# Computed interface variants of a minibinder against a bacterial ParB/Sulfiredoxin domain-containing protein

The target is a ParB/Sulfiredoxin domain-containing protein from Bacteria; the chain shown may be one domain of it.

Target sequence: MPVIDLAWHLDLPFWANGGKPFKVRPSAVAADRSRYPAQWERTMAADLRFALHARTRSTGQVVILDGIHRLLKASILGWPTVNVRLLTEADLDDIAIAAPR

Starting binder sequence (84 residues): MKKYYNLLDDDYDKEALREVLRSLKFPEAFIDAFVEGFEELYEEYKEAGAEIFIGPGKSWIFADAINDPEVRKKYGLKPYYFLN

Predicted structure:
């Protein structure tokens, strides 16, 4: 999966700062790692052998469900592609009905 | 619960979001922080086409927000509240 087709996720404030969710854009971490050392450390510790999880919207757009730290790492390292596993509606239904245990 | 919720659907409602998070046993202090942050950014997420799924199974985007070590420490969260 081309990184450039997924990179729009990096400009959304998915990550926490100081225990507050939805405050930090992954692109801001790449631009100033000294300001966000914990998120930088998590990004560089990410394991790109594991596929990102995503789904395809009816418009054809691929939306990431899991793996934004892996995406940012791949972008920083200049990788042209990342491994992506596309989840189906059946996969999402299985996740939702996996009863709390 | 029978299904995940996509928080970017047209029927988003702040109080409905709080009830979903309560049903998943999140602490009230965390729920306040989550809803406050999400309210400020809801339109940006919707315009971009992002999806945030939440339910008794997994929330792929939600997992990043909850699994942040500073968030877990601050609110006493267990990893993946909805993963069993």

Every structure described here is modelled, and the binding outcomes come from scoring those modelled interfaces, not from measurement.

## 1. Leucine 8 to alanine, tryptophan 60 to isoleucine

This variant's predicted affinity is essentially unchanged, so the parent stays as it was. Leu8, in a loop, has no steady target contact, and Ala8 only brushes the target's Arg57. Trp60, also in a loop, lies against the target's His53, Leu65, Asp66, Leu87 and Ile95; Ile60 keeps Ile95 alone, probably because it is smaller. The binder's Leu83 newly reaches Ile95, but Phe53 loses Leu92 and the Ala48 backbone loses its hydrogen bond to Gln61. The contacts do not show why these losses cost so little.

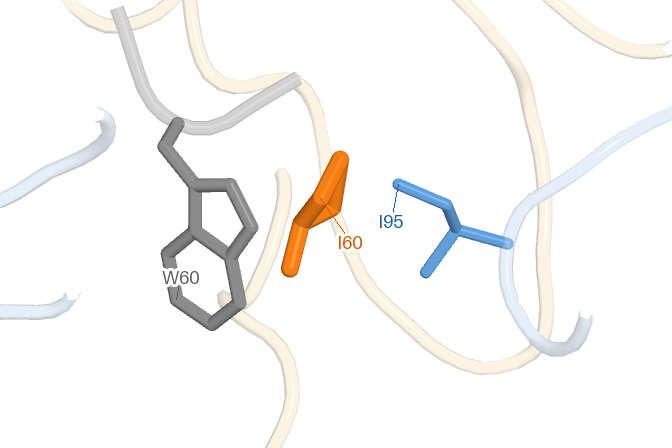
Close-up of tryptophan 60 to isoleucine, with the old side chain gray, the new one orange and the target's Ile95 blue; the old binder is laid onto the new pose. In every panel, a dashed line is a polar contact in that particular model; the text goes by what most predictions agree on, which may be fewer bonds.

## 2. Tyrosine 45 to tryptophan, aspartate 64 to valine

Predicted affinity decreases, and the parent is kept. On the second helix, Tyr45 packs against the target's Leu12 and hydrogen-bonds to the backbone of Pro13. Trp45 gives up that bond but spreads over Leu12, Pro13, Phe14 and Phe22. In a loop, Asp64 sits near the target's Asp66, a like charge; Val64 instead packs on Phe14 and Trp15. The binder also shifts on the target, and Ala48 loses its backbone bond to Gln61. More nonpolar contact thus accompanies a poorer prediction, which the contacts alone do not explain.

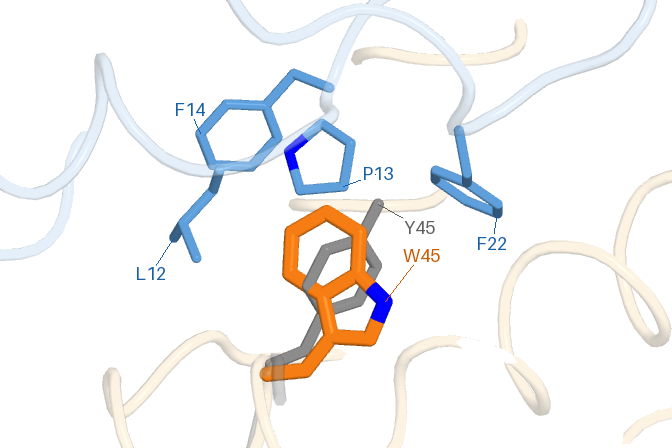
Close-up of tyrosine 45 to tryptophan, with the target's Leu12, Pro13, Phe14 and Phe22.

## 3. Glutamate 44 to leucine, glutamate 51 to leucine, glycine 57 to leucine

The prediction shows no real change, and the parent carries on. Glu44, on the second helix, forms a salt bridge with the target's Arg25; Leu44 packs on Pro13 instead. Glu51, on the binder's strand, pairs with Arg55 and Arg57, whereas Leu51 makes only light contact there. Gly57, in a loop, trades faint contacts for none. Asp68 also loses its salt bridge with Arg42. Nonpolar contact at Pro13 may offset some of the lost charge pairing, though three swaps together cannot show how much each matters.

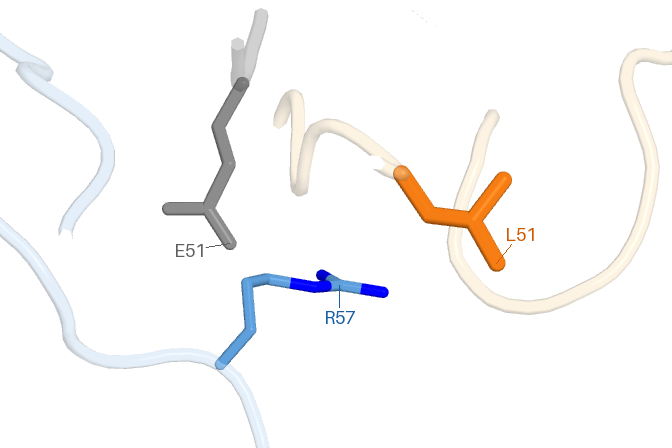
Close-up of glutamate 51 to leucine, with the target's Arg57 and the old binder laid onto the new pose.

## 4. Tyrosine 45 to histidine, lysine 58 to tyrosine, aspartate 68 to glycine

Predicted affinity holds level, so the parent remains. His45 loses the tyrosine's hydrogen bond to the Pro13 backbone but packs on the target's Leu12, Pro13 and Phe14. In the loops, Lys58 packs on Ile95 while Tyr58 finds no steady partner. Asp68 touches Ala16, hydrogen-bonds to Gln39 and pairs with Arg42; Gly68, with no side chain to do this, merely grazes Arg42. The binder's Asp64 now hydrogen-bonds to Gln39 and the Ala16 backbone, which may compensate for part of the loss.

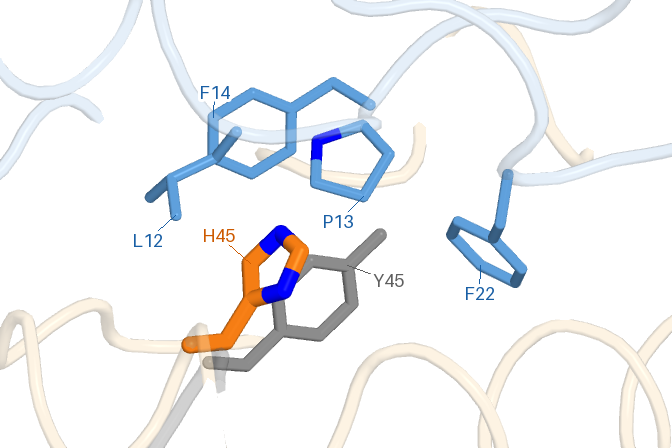
Close-up of tyrosine 45 to histidine, with the target's Leu12, Pro13, Phe14 and Phe22.

## 5. Isoleucine 54 to valine, aspartate 68 to asparagine

There is a plain predicted gain, and this variant becomes the new parent. Ile54, in a loop, has no steady contact; at Val54 the two backbones hydrogen-bond, binder to the target's Ile97. Asn68 still packs on Ala16 but loses the bond to Gln39 and the salt bridge with Arg42. Asp64 picks up Gln39 and the Ala16 backbone, and the binder's Asn84 bonds to the backbone of Arg42. Polar contacts moved to neighboring residues may help explain the gain, but the swaps' separate shares are unknown.

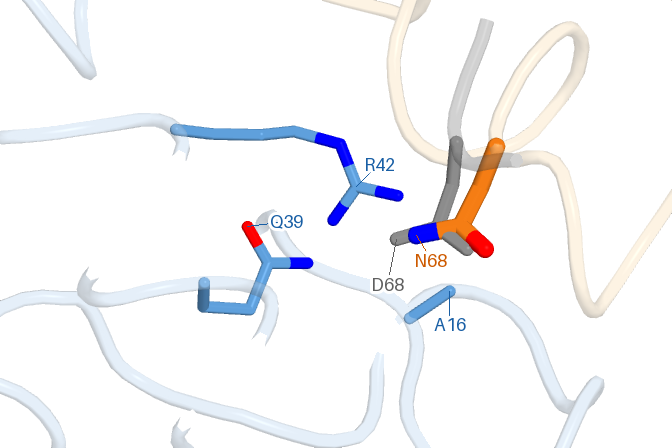
Close-up of aspartate 68 to asparagine, with the target's Ala16, Gln39 and Arg42.

## 6. Phenylalanine 62 to leucine, alanine 65 to glycine

Predicted affinity stays about where it was, and the parent is retained. Both positions are in loops. Phe62 packs on the target's Phe22, while Leu62 turns to Phe14, Ile64, Leu65 and Ile68. Ala65 also rests on Phe22; Gly65 only skims Ala16 and Pro21. Tyr45 gains packing on Pro13 and Phe22 and a hydrogen bond to the Pro13 backbone, but Ile61 loses its backbone pairing with Leu65. These gains and losses may roughly cancel.

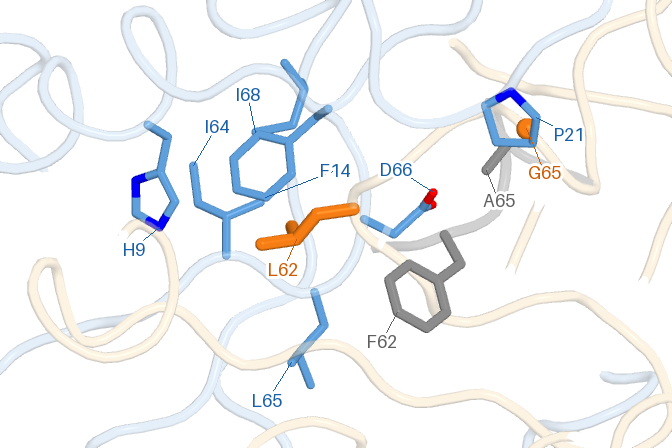
Close-up of phenylalanine 62 to leucine and alanine 65 to glycine, with the target's His9, Phe14, Pro21, Ile64, Leu65, Asp66 and Ile68, the old binder laid onto the new pose.

## 7. Glutamate 44 to asparagine, alanine 65 to valine

The variant shows a predicted loss, leaving the parent in place. Glu44 holds a salt bridge with the target's Arg25; Asn44 is uncharged and makes only light contact with Leu12 and Arg25. Val65 keeps Ala65's packing on Phe22 and adds Pro21. The Ala48 backbone, however, loses its hydrogen bond to Gln61. Asparagine supplies neither the charge of glutamate nor a nonpolar surface for this region, a likely handicap, although the valine could also contribute to the result.

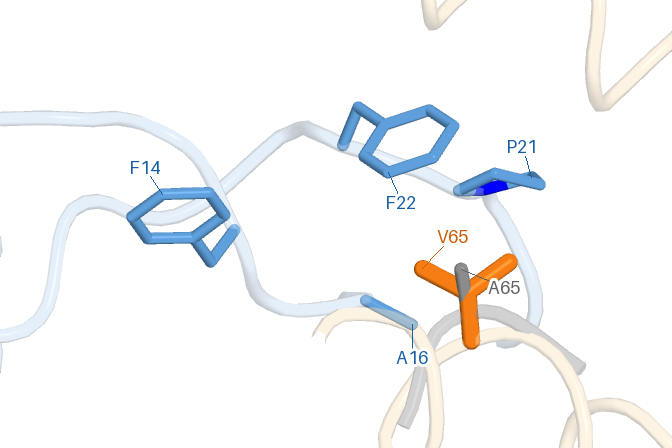
Close-up of alanine 65 to valine, with the target's Phe14, Ala16, Pro21 and Phe22.

## 8. Lysine 3 to isoleucine, phenylalanine 38 to tryptophan, alanine 65 to serine

Predicted affinity decreases sharply; the parent is unchanged. Lys3, in a loop near the binder's start, only skims the target's Asp93 and the Ala96 to Ala99 stretch. Ile3 packs on Ile97 and Ala99 and pairs backbone to backbone with Ile97. On the second helix, Trp38 remains on Phe22, as Phe38 was. Ser65 hydrogen-bonds to the backbones of Phe14 and Phe22 while packing on Pro21 and Phe22. Every listed change looks neutral or favorable, so the contacts do not account for the large loss.

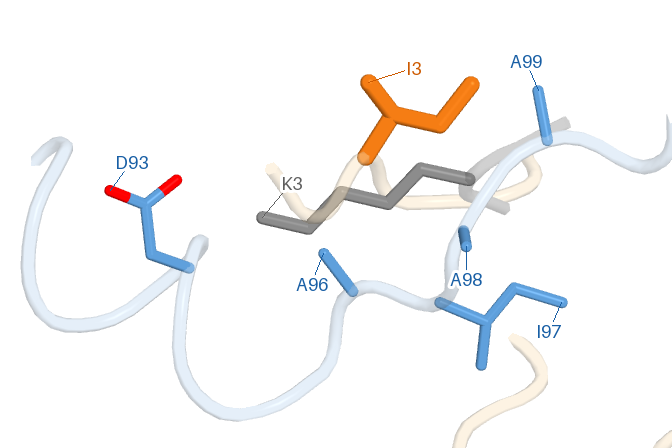
Close-up of lysine 3 to isoleucine, with the target's Asp93, Ala96, Ile97, Ala98 and Ala99.

## 9. Lysine 3 to arginine, glutamate 51 to aspartate

No meaningful predicted change follows, and the parent stands. Arg3 keeps the positive charge of Lys3 and gains a backbone-to-backbone hydrogen bond with the target's Ile97. On the strand, Glu51 packs on and pairs with Arg55 and Arg57. Asp51 has the same charge but only grazes those arginines and Val63, presumably because its side chain is shorter. The backbone bond may balance the weakened charge pairing, but the paired swaps leave this open.

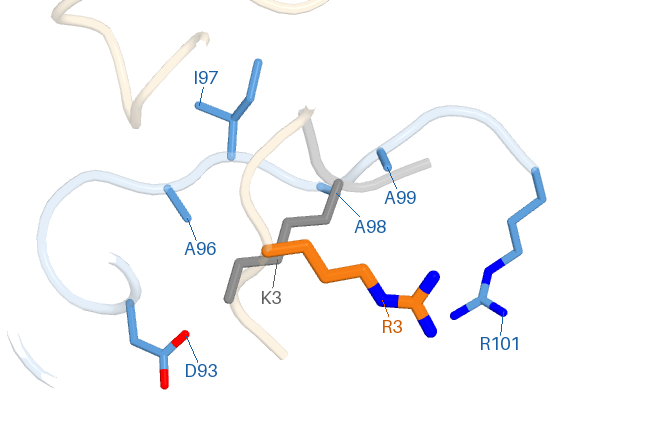
Close-up of lysine 3 to arginine, with the target's Asp93, Ala96, Ile97, Ala98, Ala99 and Arg101.

## 10. Leucine 41 to alanine, glutamate 44 to leucine

Predicted affinity increases plainly, and this variant replaces the parent. Both residues are on the second helix. Leu41 packs on the target's Leu12, Pro13, Phe14 and Phe22; Ala41 barely meets Pro13. Glu44 gives up its salt bridge with Arg25, and Leu44 packs on Pro13. The binder shifts, and Tyr45 gains both packing on Pro13 and a hydrogen bond to its backbone. A smaller residue at 41 may leave room for this rearrangement, but the gain belongs to the pair as tested.

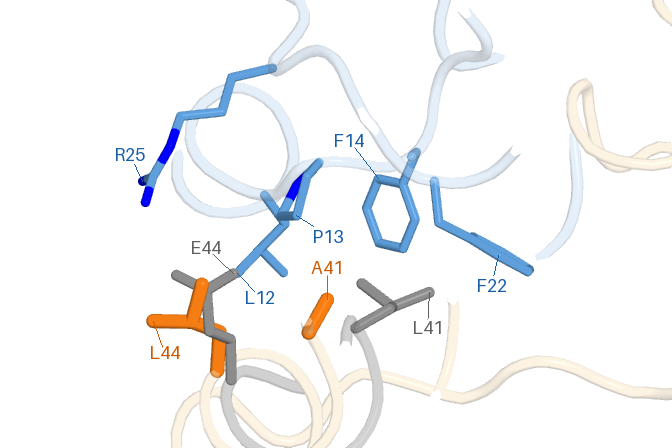
Close-up of glutamate 44 to leucine and leucine 41 to alanine, with the target's Leu12, Pro13, Phe14, Phe22 and Arg25.

## 11. Proline 56 to glutamate, alanine 65 to glycine

The predicted outcome is level with the parent, which is kept. Position 56, in a loop, has no steady target contact with either proline or glutamate. Ala65 packs on the target's Phe22, while Gly65 just touches Ala16 and Pro21. On the second helix, Phe34 gains packing on Pro21. That contact may make up for what the smaller glycine gives away.

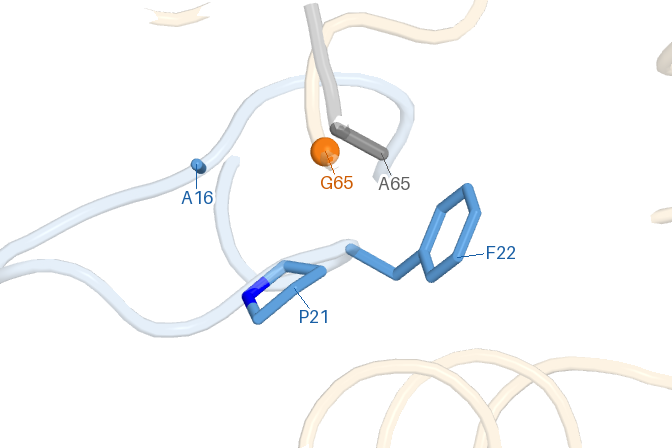
Close-up of alanine 65 to glycine, with the target's Ala16, Pro21 and Phe22.

## 12. Isoleucine 52 to serine, asparagine 84 to isoleucine

Here the prediction worsens, so the parent is not replaced. Ile52, on the strand, packs on the target's Phe14; Ser52 has no steady contact. Asn84, at the binder's end, hydrogen-bonds to Arg42, packs on Arg42 and Ala46, and uses its backbone to bond Arg70. Ile84 loses all of this. The binder also shifts, with Ile61 moving onto Phe14. Each swap puts the opposite polarity where the parent had a fitting partner, a plausible reason for the loss.

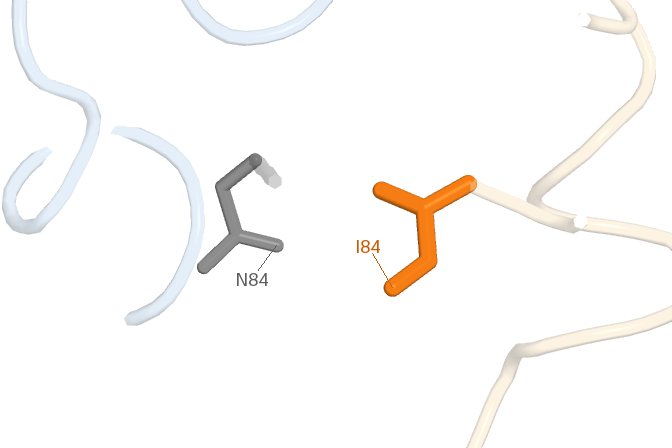
Close-up of asparagine 84 to isoleucine, with the old binder laid onto the new pose and no target residue close enough to be drawn.

## 13. Lysine 58 to valine, aspartate 64 to alanine

A predicted loss results, and the parent continues. Lys58 lightly touches the target's Ala96, Ile97 and Ala98; Val58 touches Ile95 just as lightly. Asp64 does much more: it packs on Trp15, hydrogen-bonds to Gln39 and the Ala16 backbone, and forms a salt bridge with Arg42. Ala64 only grazes Arg42. Losing the negative charge and polar group is a likely contributor, though the binder also shifts and Lys3, Leu83 and Asn84 each lose a contact.

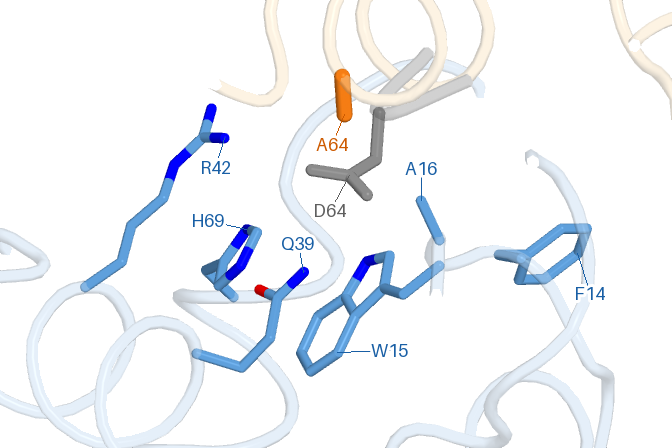
Close-up of aspartate 64 to alanine, with the target's Phe14, Trp15, Ala16, Gln39, Arg42 and His69.

## 14. Phenylalanine 38 to methionine, proline 79 to arginine

Predicted affinity falls, and the parent is retained. Met38 still packs on the target's Phe22, as Phe38 did. Position 79, in a loop, has no steady contact before or after. The binder shifts: Tyr4 gains Ala96 and Ile61 gains Leu65, while Lys3 loses Asp93, Leu83 loses Phe50 and Asn84 loses Ala46. Replacing an aromatic ring against Phe22 may matter, but the contact list does not isolate that effect.

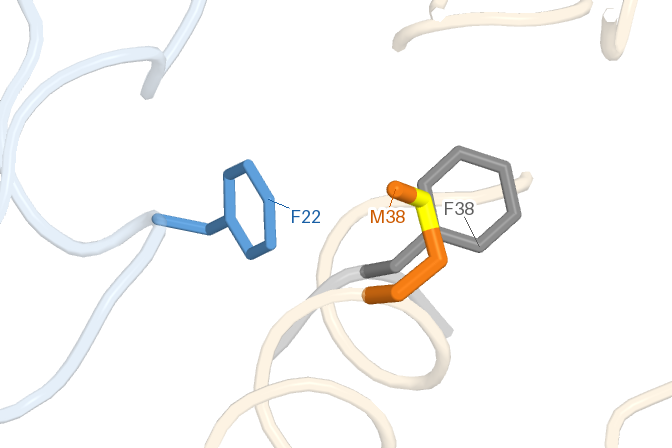
Close-up of phenylalanine 38 to methionine, with the target's Phe22.

## 15. Phenylalanine 34 to methionine, alanine 50 to leucine

This variant also carries a predicted loss, and the parent is unchanged. Phe34, on the second helix, packs on the target's Phe22; Met34 covers both Pro21 and Phe22. Ala50, in the loop before the strand, packs on Phe14, and Leu50 adds Trp8. Asp64 reaches His69, but Ile52 loses Phe14. The bulkier Leu50 may disturb its neighbor Ile52, yet the contact changes are mostly additions and do not clearly explain the decline.

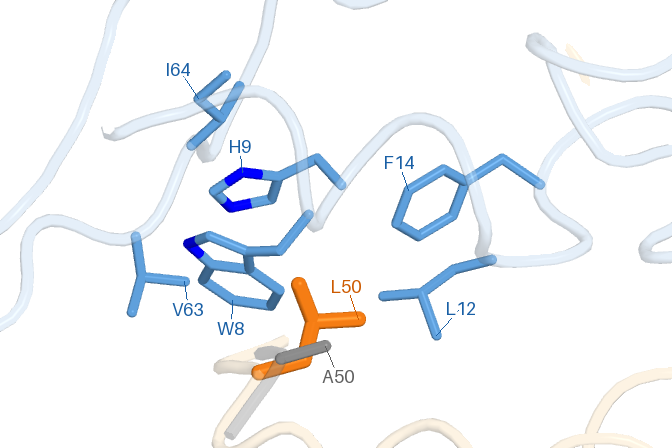
Close-up of alanine 50 to leucine, with the target's Trp8, His9, Leu12, Phe14, Val63 and Ile64.

## 16. Proline 56 to glutamate, asparagine 68 to aspartate, lysine 74 to alanine

A plain predicted gain makes this variant the new parent. Pro56 has no steady contact; Glu56 packs on the target's Ile97 and pairs with it backbone to backbone. Asn68 packs on Ala16, while Asp68 hydrogen-bonds to Gln39 and forms a salt bridge with Arg42. On the third helix, Lys74 packs on Gly19 and Ala74 barely does. Asp64 gives up its bonds to Gln39 and the Ala16 backbone. Restored negative charge beside Arg42 may help, but three swaps share the result.

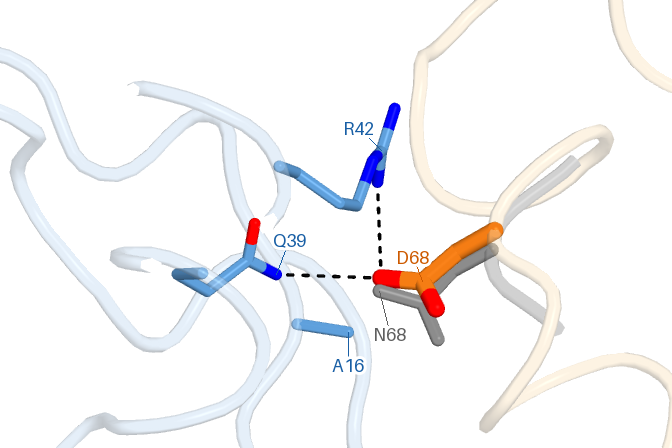
Close-up of asparagine 68 to aspartate, with the target's Ala16, Gln39 and Arg42.

## 17. Asparagine 6 to histidine, leucine 44 to asparagine, aspartate 64 to glutamate

Predicted affinity drops by a large margin, so the parent stays. In a loop, Asn6 lightly touches the target's Arg55, and His6 has no steady contact. Leu44 packs on Pro13; Asn44 only skims Leu12, Pro13 and Arg25. Asp64 packs on Trp15 and pairs with Arg42. Glu64 turns to Phe14, Ile68, Trp15 and His69, and its charge now lies near the like-charged Asp66. That repulsion may contribute, alongside a shifted binder and the loss of Ala48's backbone bond to Gln61.

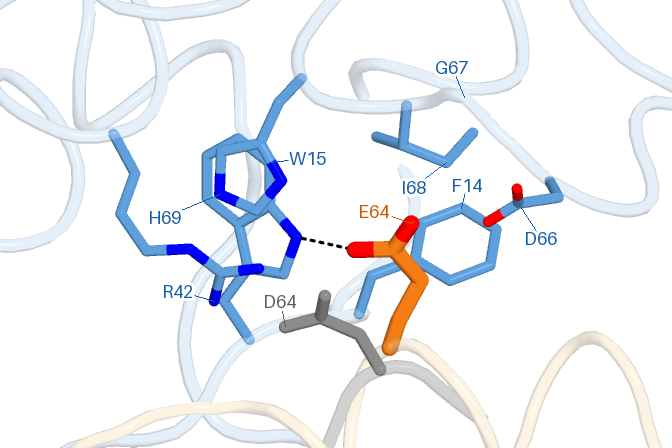
Close-up of aspartate 64 to glutamate, with the target's Phe14, Trp15, Arg42, Asp66, Gly67, Ile68 and His69.

## Final design

The overall best is the variant from section 16, with a large predicted gain over the starting design. It differs from that start by alanine at 41, leucine at 44, valine at 54, glutamate at 56 and alanine at 74; position 68 is aspartate again.

Final binder sequence: MKKYYNLLDDDYDKEALREVLRSLKFPEAFIDAFVEGFEEAYELYKEAGAEIFVGEGKSWIFADAINDPEVRKAYGLKPYYFLN

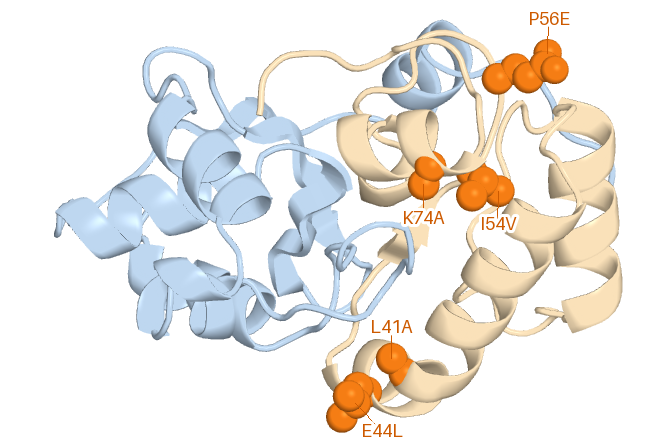
The whole final complex, with the target pale blue, the binder pale orange and the side chains that differ from the start shown as orange spheres.

## What this target wants from a binder

The predictions favor a nonpolar second helix against the target's Leu12, Pro13 and Phe22. Phenylalanine at 34 and 38 suits this surface; the replacements tried there all came with losses, though never alone. Leucine at 44 fits Pro13 and appears in one gain and one neutral result, while asparagine there accompanies two losses. Alanine at 41 is acceptable beside Leu44. Tyrosine at 45 serves well, and histidine seems tolerated.

Near Arg42 and Gln39, the predictions favor short, polar side chains. Aspartate is the best-supported choice at 64, since valine, alanine and glutamate all coincide with losses. Position 68 is more forgiving: aspartate and asparagine each appear in a gain, and glycine in a neutral result. Asparagine at 84 and isoleucine at 52 look worth keeping, although they were changed only together.

Position 65 seems to prefer a small, nonpolar residue: glycine is neutral twice, while valine and serine appear in losing combinations. Some contacts look replaceable, since changes to Glu51 and Trp60 left predictions level. Along the target's Ile97, backbone pairing recurs in both gains and losses, so it is useful but not sufficient.

What to avoid, then, is asparagine at 44, loss or lengthening of the acid at 64, and judging a swap by added contacts alone. Because every variant combined swaps, each of these lessons remains a computed tendency, not an isolated effect.